# Reshaping a nanobody against an actinomycete transcriptional regulator

The target is a transcriptional regulator from Actinomycetes, possibly a single domain of it. The site is a mostly helical surface, edged by loops and a little strand.

Target sequence: MDATRISELLFGRACRLPIALWILGSQKDRFYQSEPPESLAARTAIRQELERLAEVGLVYKETPDHENRVYYVRTTSPLWEVIRVAAEVIEQLDR

Starting nanobody: QVQLVESGGGLVQPGGSLRLSCAASGITFRTSSMGWYRQAPGKQRELVARSYVFGITEYADSVKGRFTISRDNDKSTVYLQMNSLKPEDTAVYYCNIVLMPSGSGGTDSSWGQGTQVTVSS

Predicted starting complex, target first:
């Protein structure tokens, strides 16, 4: 069972776990809204999911006054531990 | 204390191939994100390829179809297979690992020392 199916069944959205894990695995804790790869989901789905992750406090949105681009910043929410443990458990289920 | 050991760089003719290796120690490798970056003289360091958990990969447009990132979790090693090399691929290639945060702020990552790749006729 792949990560997108597990994400859908456990978290309700197929793209949630892949996007959250991409954020955790990013070399930087700050990224443009356009940076997550299209292999994760369609652009509209990525944008909507980032808004949901912001609502729960996993990221927060920045729109600097001097720029026209939207950034997200990964927070220190303890909910990130749920995402981290999910990755570890799923890797162990694959063997 | 993450340690990264890079190998596989060198001098190669255009059209040739090289395989870079980066062995990691001191961490839980299976859930770590690992990637290759490069920096040519006078240019900024740029992403070449990155391997995330669950087989998710990311490539720079300039290397798609020519370079392949792969990982061997049992050996805690990431590889970059570089085929059809061009002079513009000449750069120092750096290995990078991102450790998943454990409830603290910021990203915890480490860089290798870099390995020179030179493509010259």
């Amino acid at each position: 069972m792949d990560a997108t199916r597990i994400s859908e069944l456990l978290f309700g959205r197929a793209c949630r776990l892949p996007i959250a894990l991409w954020i955790l695995g990013s070399q930087k804790d700050r990224f443009y809204q356009s940076e997550p790869p299209e292999s994760l989901a369609a652009r509209t789905a990525i944008r909507q999911e980032l808004e949901r992750l912001a609502e729960v406090g996993l990221v927060y949105k920045e729109t600097p006054d001097h720029e026209n681009r939207v950034y997200y910043v990964r927070t220190t929410s303890p909910l990130w531990e749920v995402i981290r443990v999910a990755a570890e458990v799923i890797e162990q289920l694959d063997r | 204390q993450v340690q990264l050991v890079e190998s596989g760089g060198g001098l190669v003719q255009p059209g040739g191939s090289l395989r870079l290796s980066c062995a990691a120690s001191g961490i839980t490798f299976r859930t770590s994100s690992m990637g290759w970056y490069r920096q040519a003289p006078g240019k900024q360091r740029e992403l070449v390829a990155r391997s995330y958990v669950f087989g998710i990969t990311e490539y720079a447009d300039s290397v798609k179809g020519r370079f392949t990132i792969s990982r061997d979790n049992d050996k805690s090693t990431v590889y970059l297979q570089m085929n059809s090399l061009k002079p513009e691929d000449t750069a120092v290639y750096y290995c990078n690992i991102v450790l998943m945060p454990s409830g603290s702020g910021g990203t915890d990552s480490s860089w290798g020392q870099g390995t020179q790749v030179t493509v010259s006729s």

Numbering is sequential along each chain, not by an antibody scheme. All structures and binding effects here are computed, not measured, and may be mistaken. Each design modifies the best so far, the incumbent. The first incumbent is the starting nanobody, which has no reliably modelled position on the target.

## 1. Glutamate in CDR2

R50->E is predicted to bind more weakly than the start. The replacement reverses a charge, but neither version docks convincingly, so contacts cannot explain the loss.

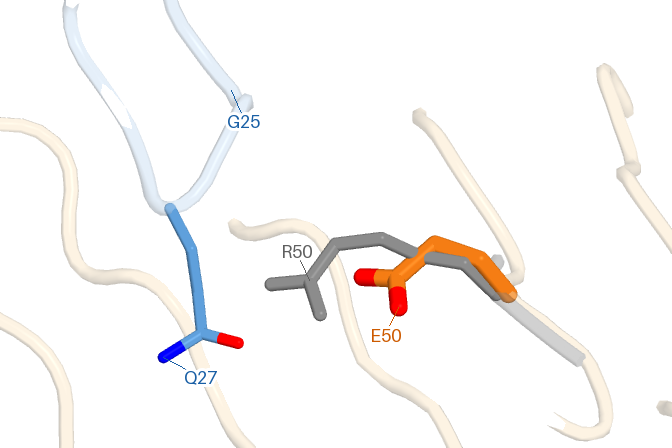
R50->E with target G25 and Q27, showing the old side chain in gray, the new in orange and target residues in blue. Each close-up shows one of several predicted models, with close polar atoms joined by dashes; a bond that most other predictions lack is treated as absent in the text.

## 2. Asparagine in CDR1

T31->N is computed to be unfavorable. An amide replaces a small, branched alcohol, and the binding mode stays unresolved.

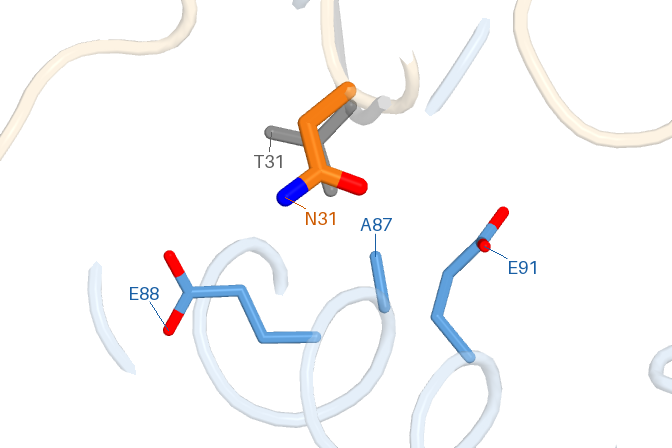
T31->N with target A87, E88 and E91.

## 3. Histidine in CDR2

With R50->H, predicted binding is weaker. Histidine is shorter than arginine and mostly neutral, but there is no dependable pose to show which difference matters.

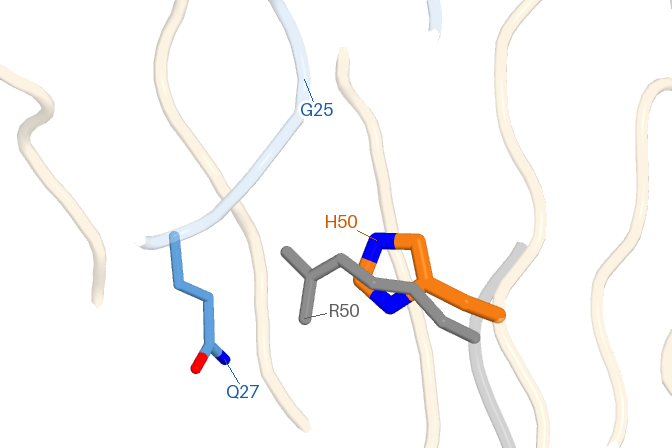
R50->H with target G25 and Q27.

## 4. Leucine and two amides in CDR3

V98->L + G105->Q + T107->N is predicted to bind more weakly. All three side chains grow, yet the nanobody still finds no definite placement.

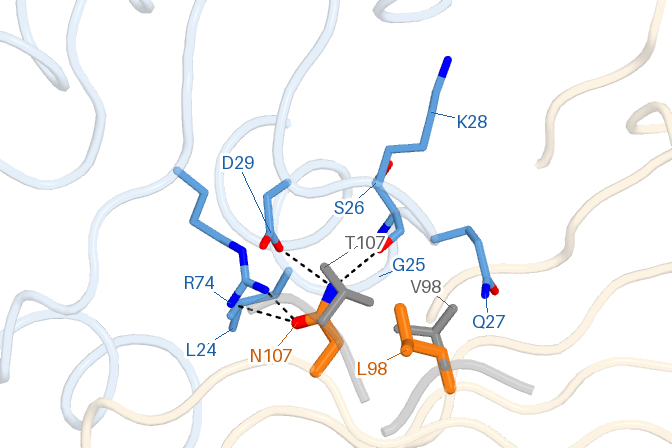
V98->L and T107->N with target L24, G25, Q27 and R74.

## 5. Tyrosines in CDR1 and CDR3

The pair S33->Y + T107->Y is computed to be unfavorable. Aromatic rings often supply binding surface, but these establish no trustworthy interface.

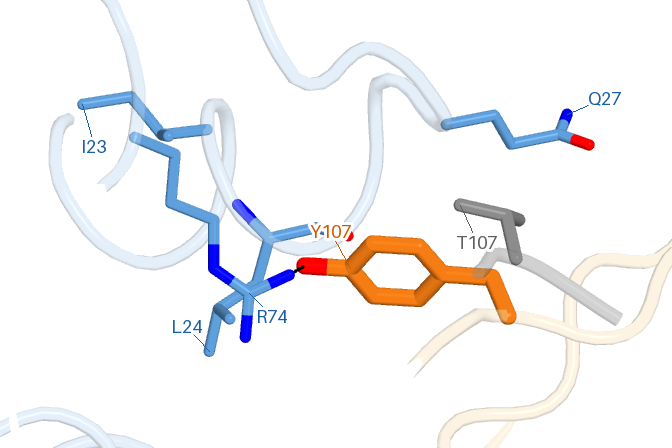
T107->Y with target L24, Q27 and R74, the old binder overlaid on the new pose.

## 6. Lysine and tryptophan

Weaker binding is predicted for E58->K + S102->W. A charge reversal in CDR2 and a large ring in CDR3 leave the pose uncertain, and the cause with it.

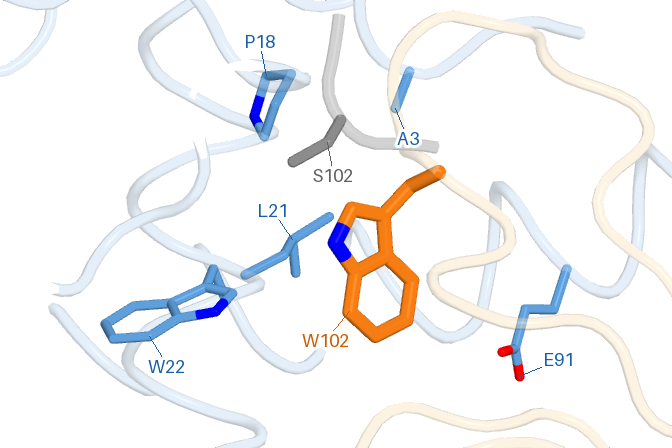
S102->W with target P18, L21 and W22, the old binder overlaid on the new pose.

## 7. Two aspartates and a valine

F54->D + I56->V + G103->D is computed to be unfavorable. It removes hydrophobic surface from CDR2 and adds acid to both CDR2 and CDR3, with no reliable contacts to interpret. The start remains the incumbent.

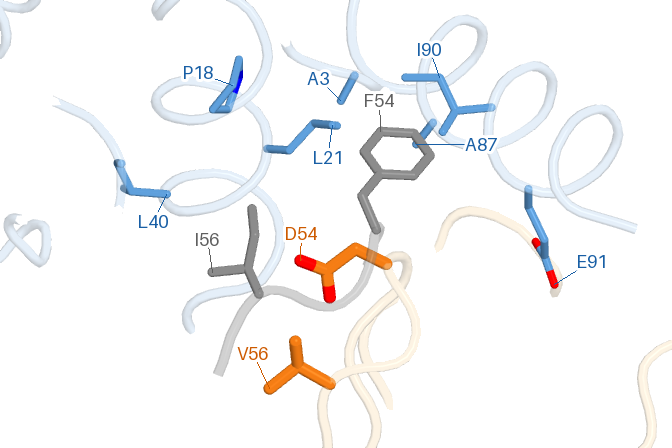
F54->D and I56->V with target A3, P18, L21 and I90.

## 8. Leucine and lysine

T57->L + S102->K is predicted to bind far more tightly and becomes the incumbent. A well-defined pose appears, in which binder L57 in CDR2 grazes target S39 and binder K102 in CDR3 lies against target R84.

These modest contacts do not explain so large a gain, and neither replacement can be credited alone. Much of the interface comes from unchanged residues, notably binder F54, which sits among target A3, L21, A87, I90 and E91.

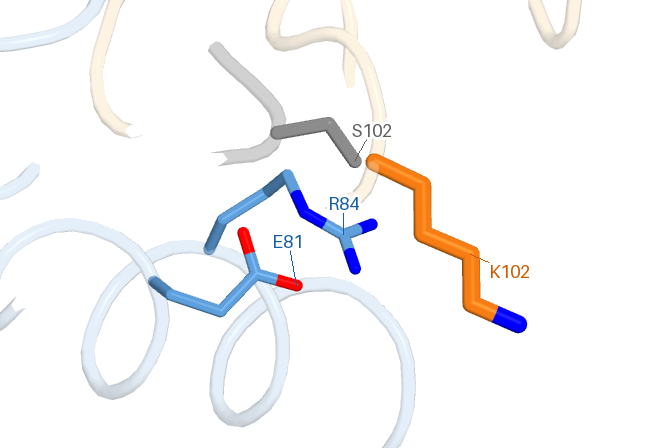
S102->K with target E81 and R84, the old binder overlaid on the new pose.

## 9. Histidine, tyrosine and glutamine

R50->H + F54->Y + V98->Q is predicted to bind far more weakly. In the incumbent, binder R50 hydrogen-bonds to the backbone of target G25, binder F54 occupies its largely nonpolar patch, and binder V98 rests on target G25 and Q27.

Now the defined pose is gone. Histidine may not reach that backbone, and the new hydroxyl and amide may be costly to bury, but these effects cannot be separated.

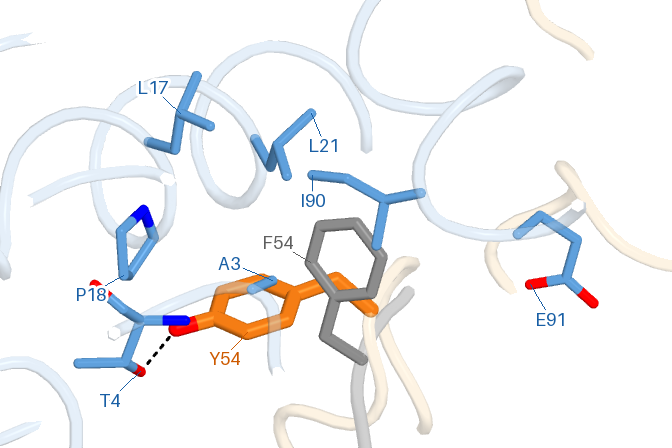
F54->Y with target A3, L21, I90 and E91.

## 10. Aromatic rings in CDR2 and CDR3

I56->F + P101->Y + K102->Y is computed to be strongly unfavorable. Binder I56 had nestled against target P18 and L40, while binder P101 and K102 touched target R84, the proline only lightly. With three rings in their place, the nanobody no longer docks reliably, perhaps because of crowding.

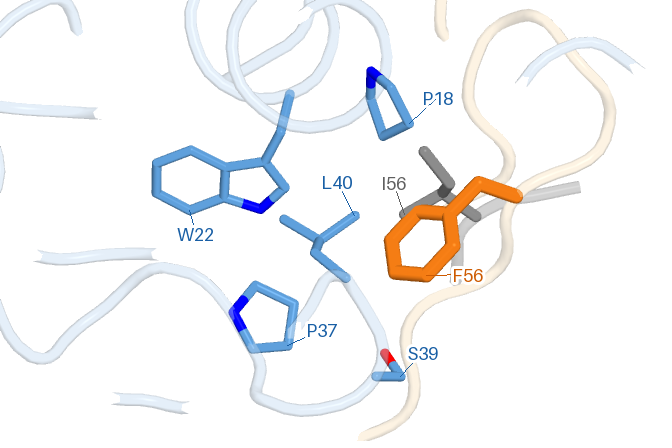
I56->F with target P18, W22 and L40.

## 11. Leucine in CDR1

T31->L is predicted to bind more tightly, making it the new incumbent. Threonine contacted target E88 and E91; leucine keeps both and reaches A87. Its larger nonpolar surface plausibly suits that alanine and the carbon stems of the glutamates. This fits the loss with polar asparagine in design 2, though that design lacked a clear pose.

Other contacts shift too. Binder R30, P101 and S104 meet target E91, L24 and T76, respectively, while binder N96, K102 and T107 leave target Q27, R84 and L24.

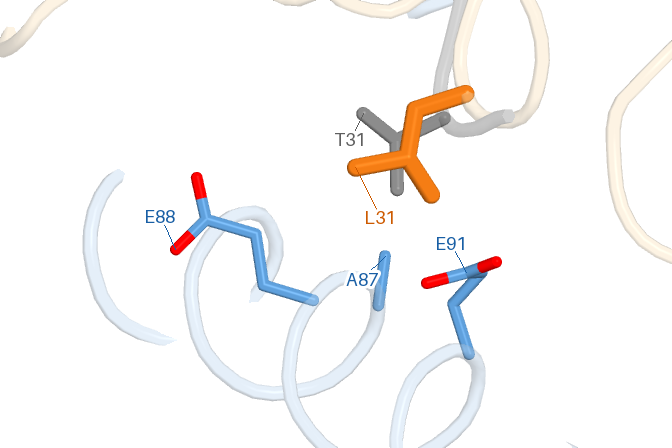
T31->L with target A87, E88 and E91.

## 12. Leucine, alanine and lysine

F54->L + G103->A + G105->K leaves predicted binding about the same, so the incumbent stays. Binder L54 keeps most of the phenylalanine's neighbors, losing target A87 but adding a backbone hydrogen bond to E91.

Binder A103 retains glycine's backbone bond to target E81, and binder K105 turns a glancing contact with target R74 into another backbone bond. Meanwhile, binder I56 trades target L40 for L21, and binder L31 loses target E91. Gains and losses may cancel.

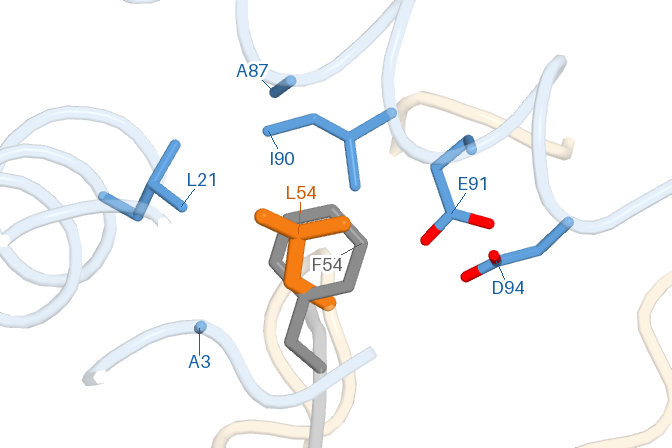
F54->L with target A3, L21, I90 and E91.

## 13. Leucine, glutamate and proline

F54->L + P101->E + G106->P is computed to be favorable and takes over as incumbent. Binder L54 again gives up target A87 and bonds to E91 through the backbone. Position 101 moves from target L24 to the edge of R84, and position 106 from brushing target R74 to brushing D29.

Elsewhere, binder framework residue D74 forms a salt bridge with target R95, while binder R30 loses one with target E91. Since L54 also appeared in the neutral design 12, the CDR3 replacements may matter, perhaps through proline stiffening the loop. None is tested alone.

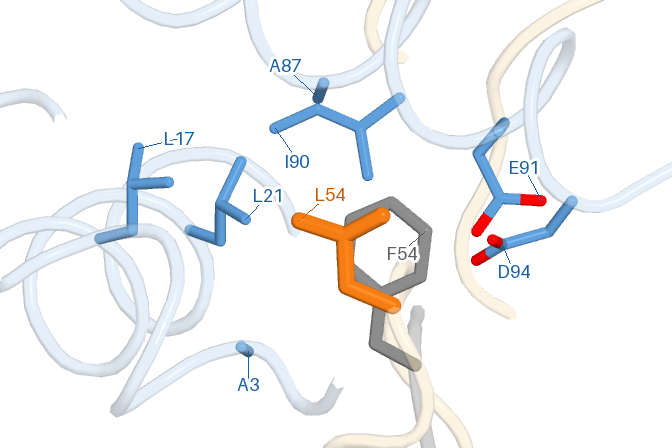
F54->L with target A3, L17, L21, I90 and E91.

## 14. Aspartate, alanine and arginine in CDR3

Tighter binding is predicted for K102->D + G103->A + G105->R, and all three are carried forward. Binder G103 had no persistent contact in the incumbent. A103 tucks against target L24, W80, E81 and R84, with backbone hydrogen bonds to R74 and E81. Binder R105 turns a faint contact with target R74 into a backbone bond.

Binder D102, however, puts negative charge near target E81, where lysine had rested. The better-seated loop may outweigh that repulsion. Alanine at 103 brought no net gain in design 12, so its fit probably depends on its neighbors.

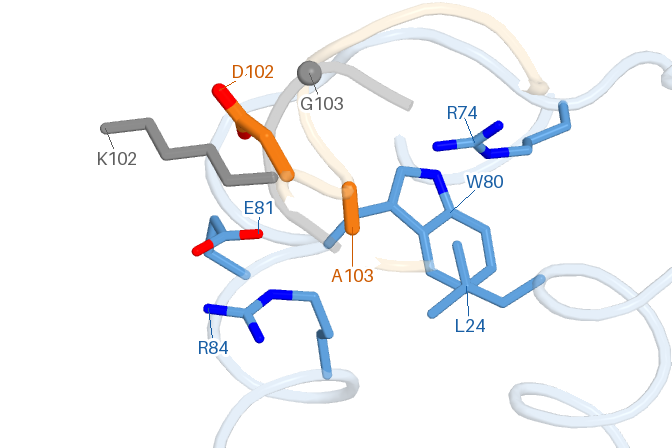
G103->A and K102->D with target L24, R74, W80, E81 and R84, the old binder overlaid on the new pose.

## 15. Glutamate at position 56

I56->E is predicted to bind far more weakly. This CDR2 isoleucine covered target A3, P18 and L21. Glutamate leaves all three, instead hydrogen-bonding to target S39 and touching L40. The polar bond apparently cannot repay the lost hydrophobic packing.

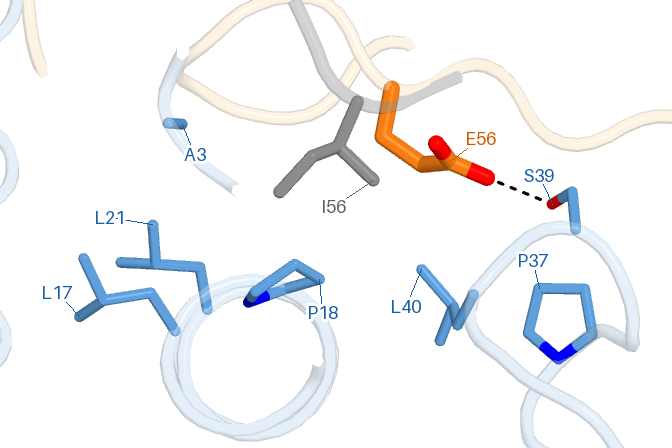
I56->E with target A3, P18, L21, S39 and L40.

## 16. Isoleucine and aspartate

L54->I + V98->D is computed to be strongly unfavorable. Binder I54 keeps most of leucine's contacts, including the backbone bond, but stops packing against target E91. Binder V98 sat against target G25, whereas aspartate only skims G25 and S26. Binder I56 also loses target L21.

A charge beside the target backbone may be costly, or isoleucine's branching may disturb CDR2. The pair cannot tell us which.

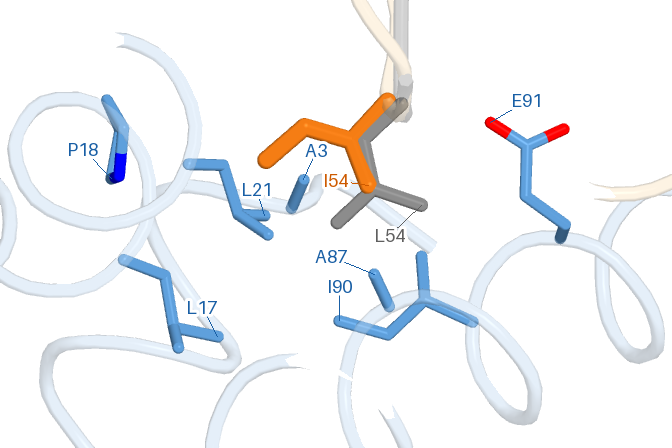
L54->I with target A3, L21, A87, I90 and E91.

## What this target wants

Design 14 is the best overall and is predicted to bind far more tightly than the start. It carries T31->L + F54->L + T57->L + P101->E + S102->D + G103->A + G105->R + G106->P.

Its sequence: QVQLVESGGGLVQPGGSLRLSCAASGITFRLSSMGWYRQAPGKQRELVARSYVLGILEYADSVKGRFTISRDNDKSTVYLQMNSLKPEDTAVYYCNIVLMEDASRPTDSSWGQGTQVTVSS

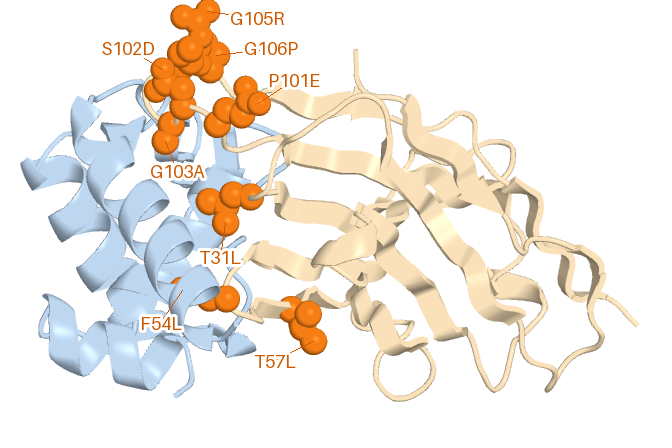
The final complex, with the target pale blue, the binder pale orange and side chains that differ from the start as orange spheres.

The predictions favor nonpolar side chains along the target's helices: leucine at binder 31 beside target E88, leucine or phenylalanine at binder 54 among target A3, L21 and I90, and isoleucine at binder 56 over target P18 and L21. The evidence at 31 and 56 is the most direct, because it comes from single replacements.

Polar binder residues complete the modelled interface. S33 and R50 hydrogen-bond to the backbone of target G25, and Y52 and E58 to target W22. In CDR3, the best design pairs a small A103 against target L24 and W80 with backbone bonds to target R74 and E81.

The models argue against acid at binder 56 and against replacing binder R50 with glutamate or histidine. More tentatively, since these changes came in groups, they disfavor polar residues at 54 and 98 and added aromatic bulk in CDR3.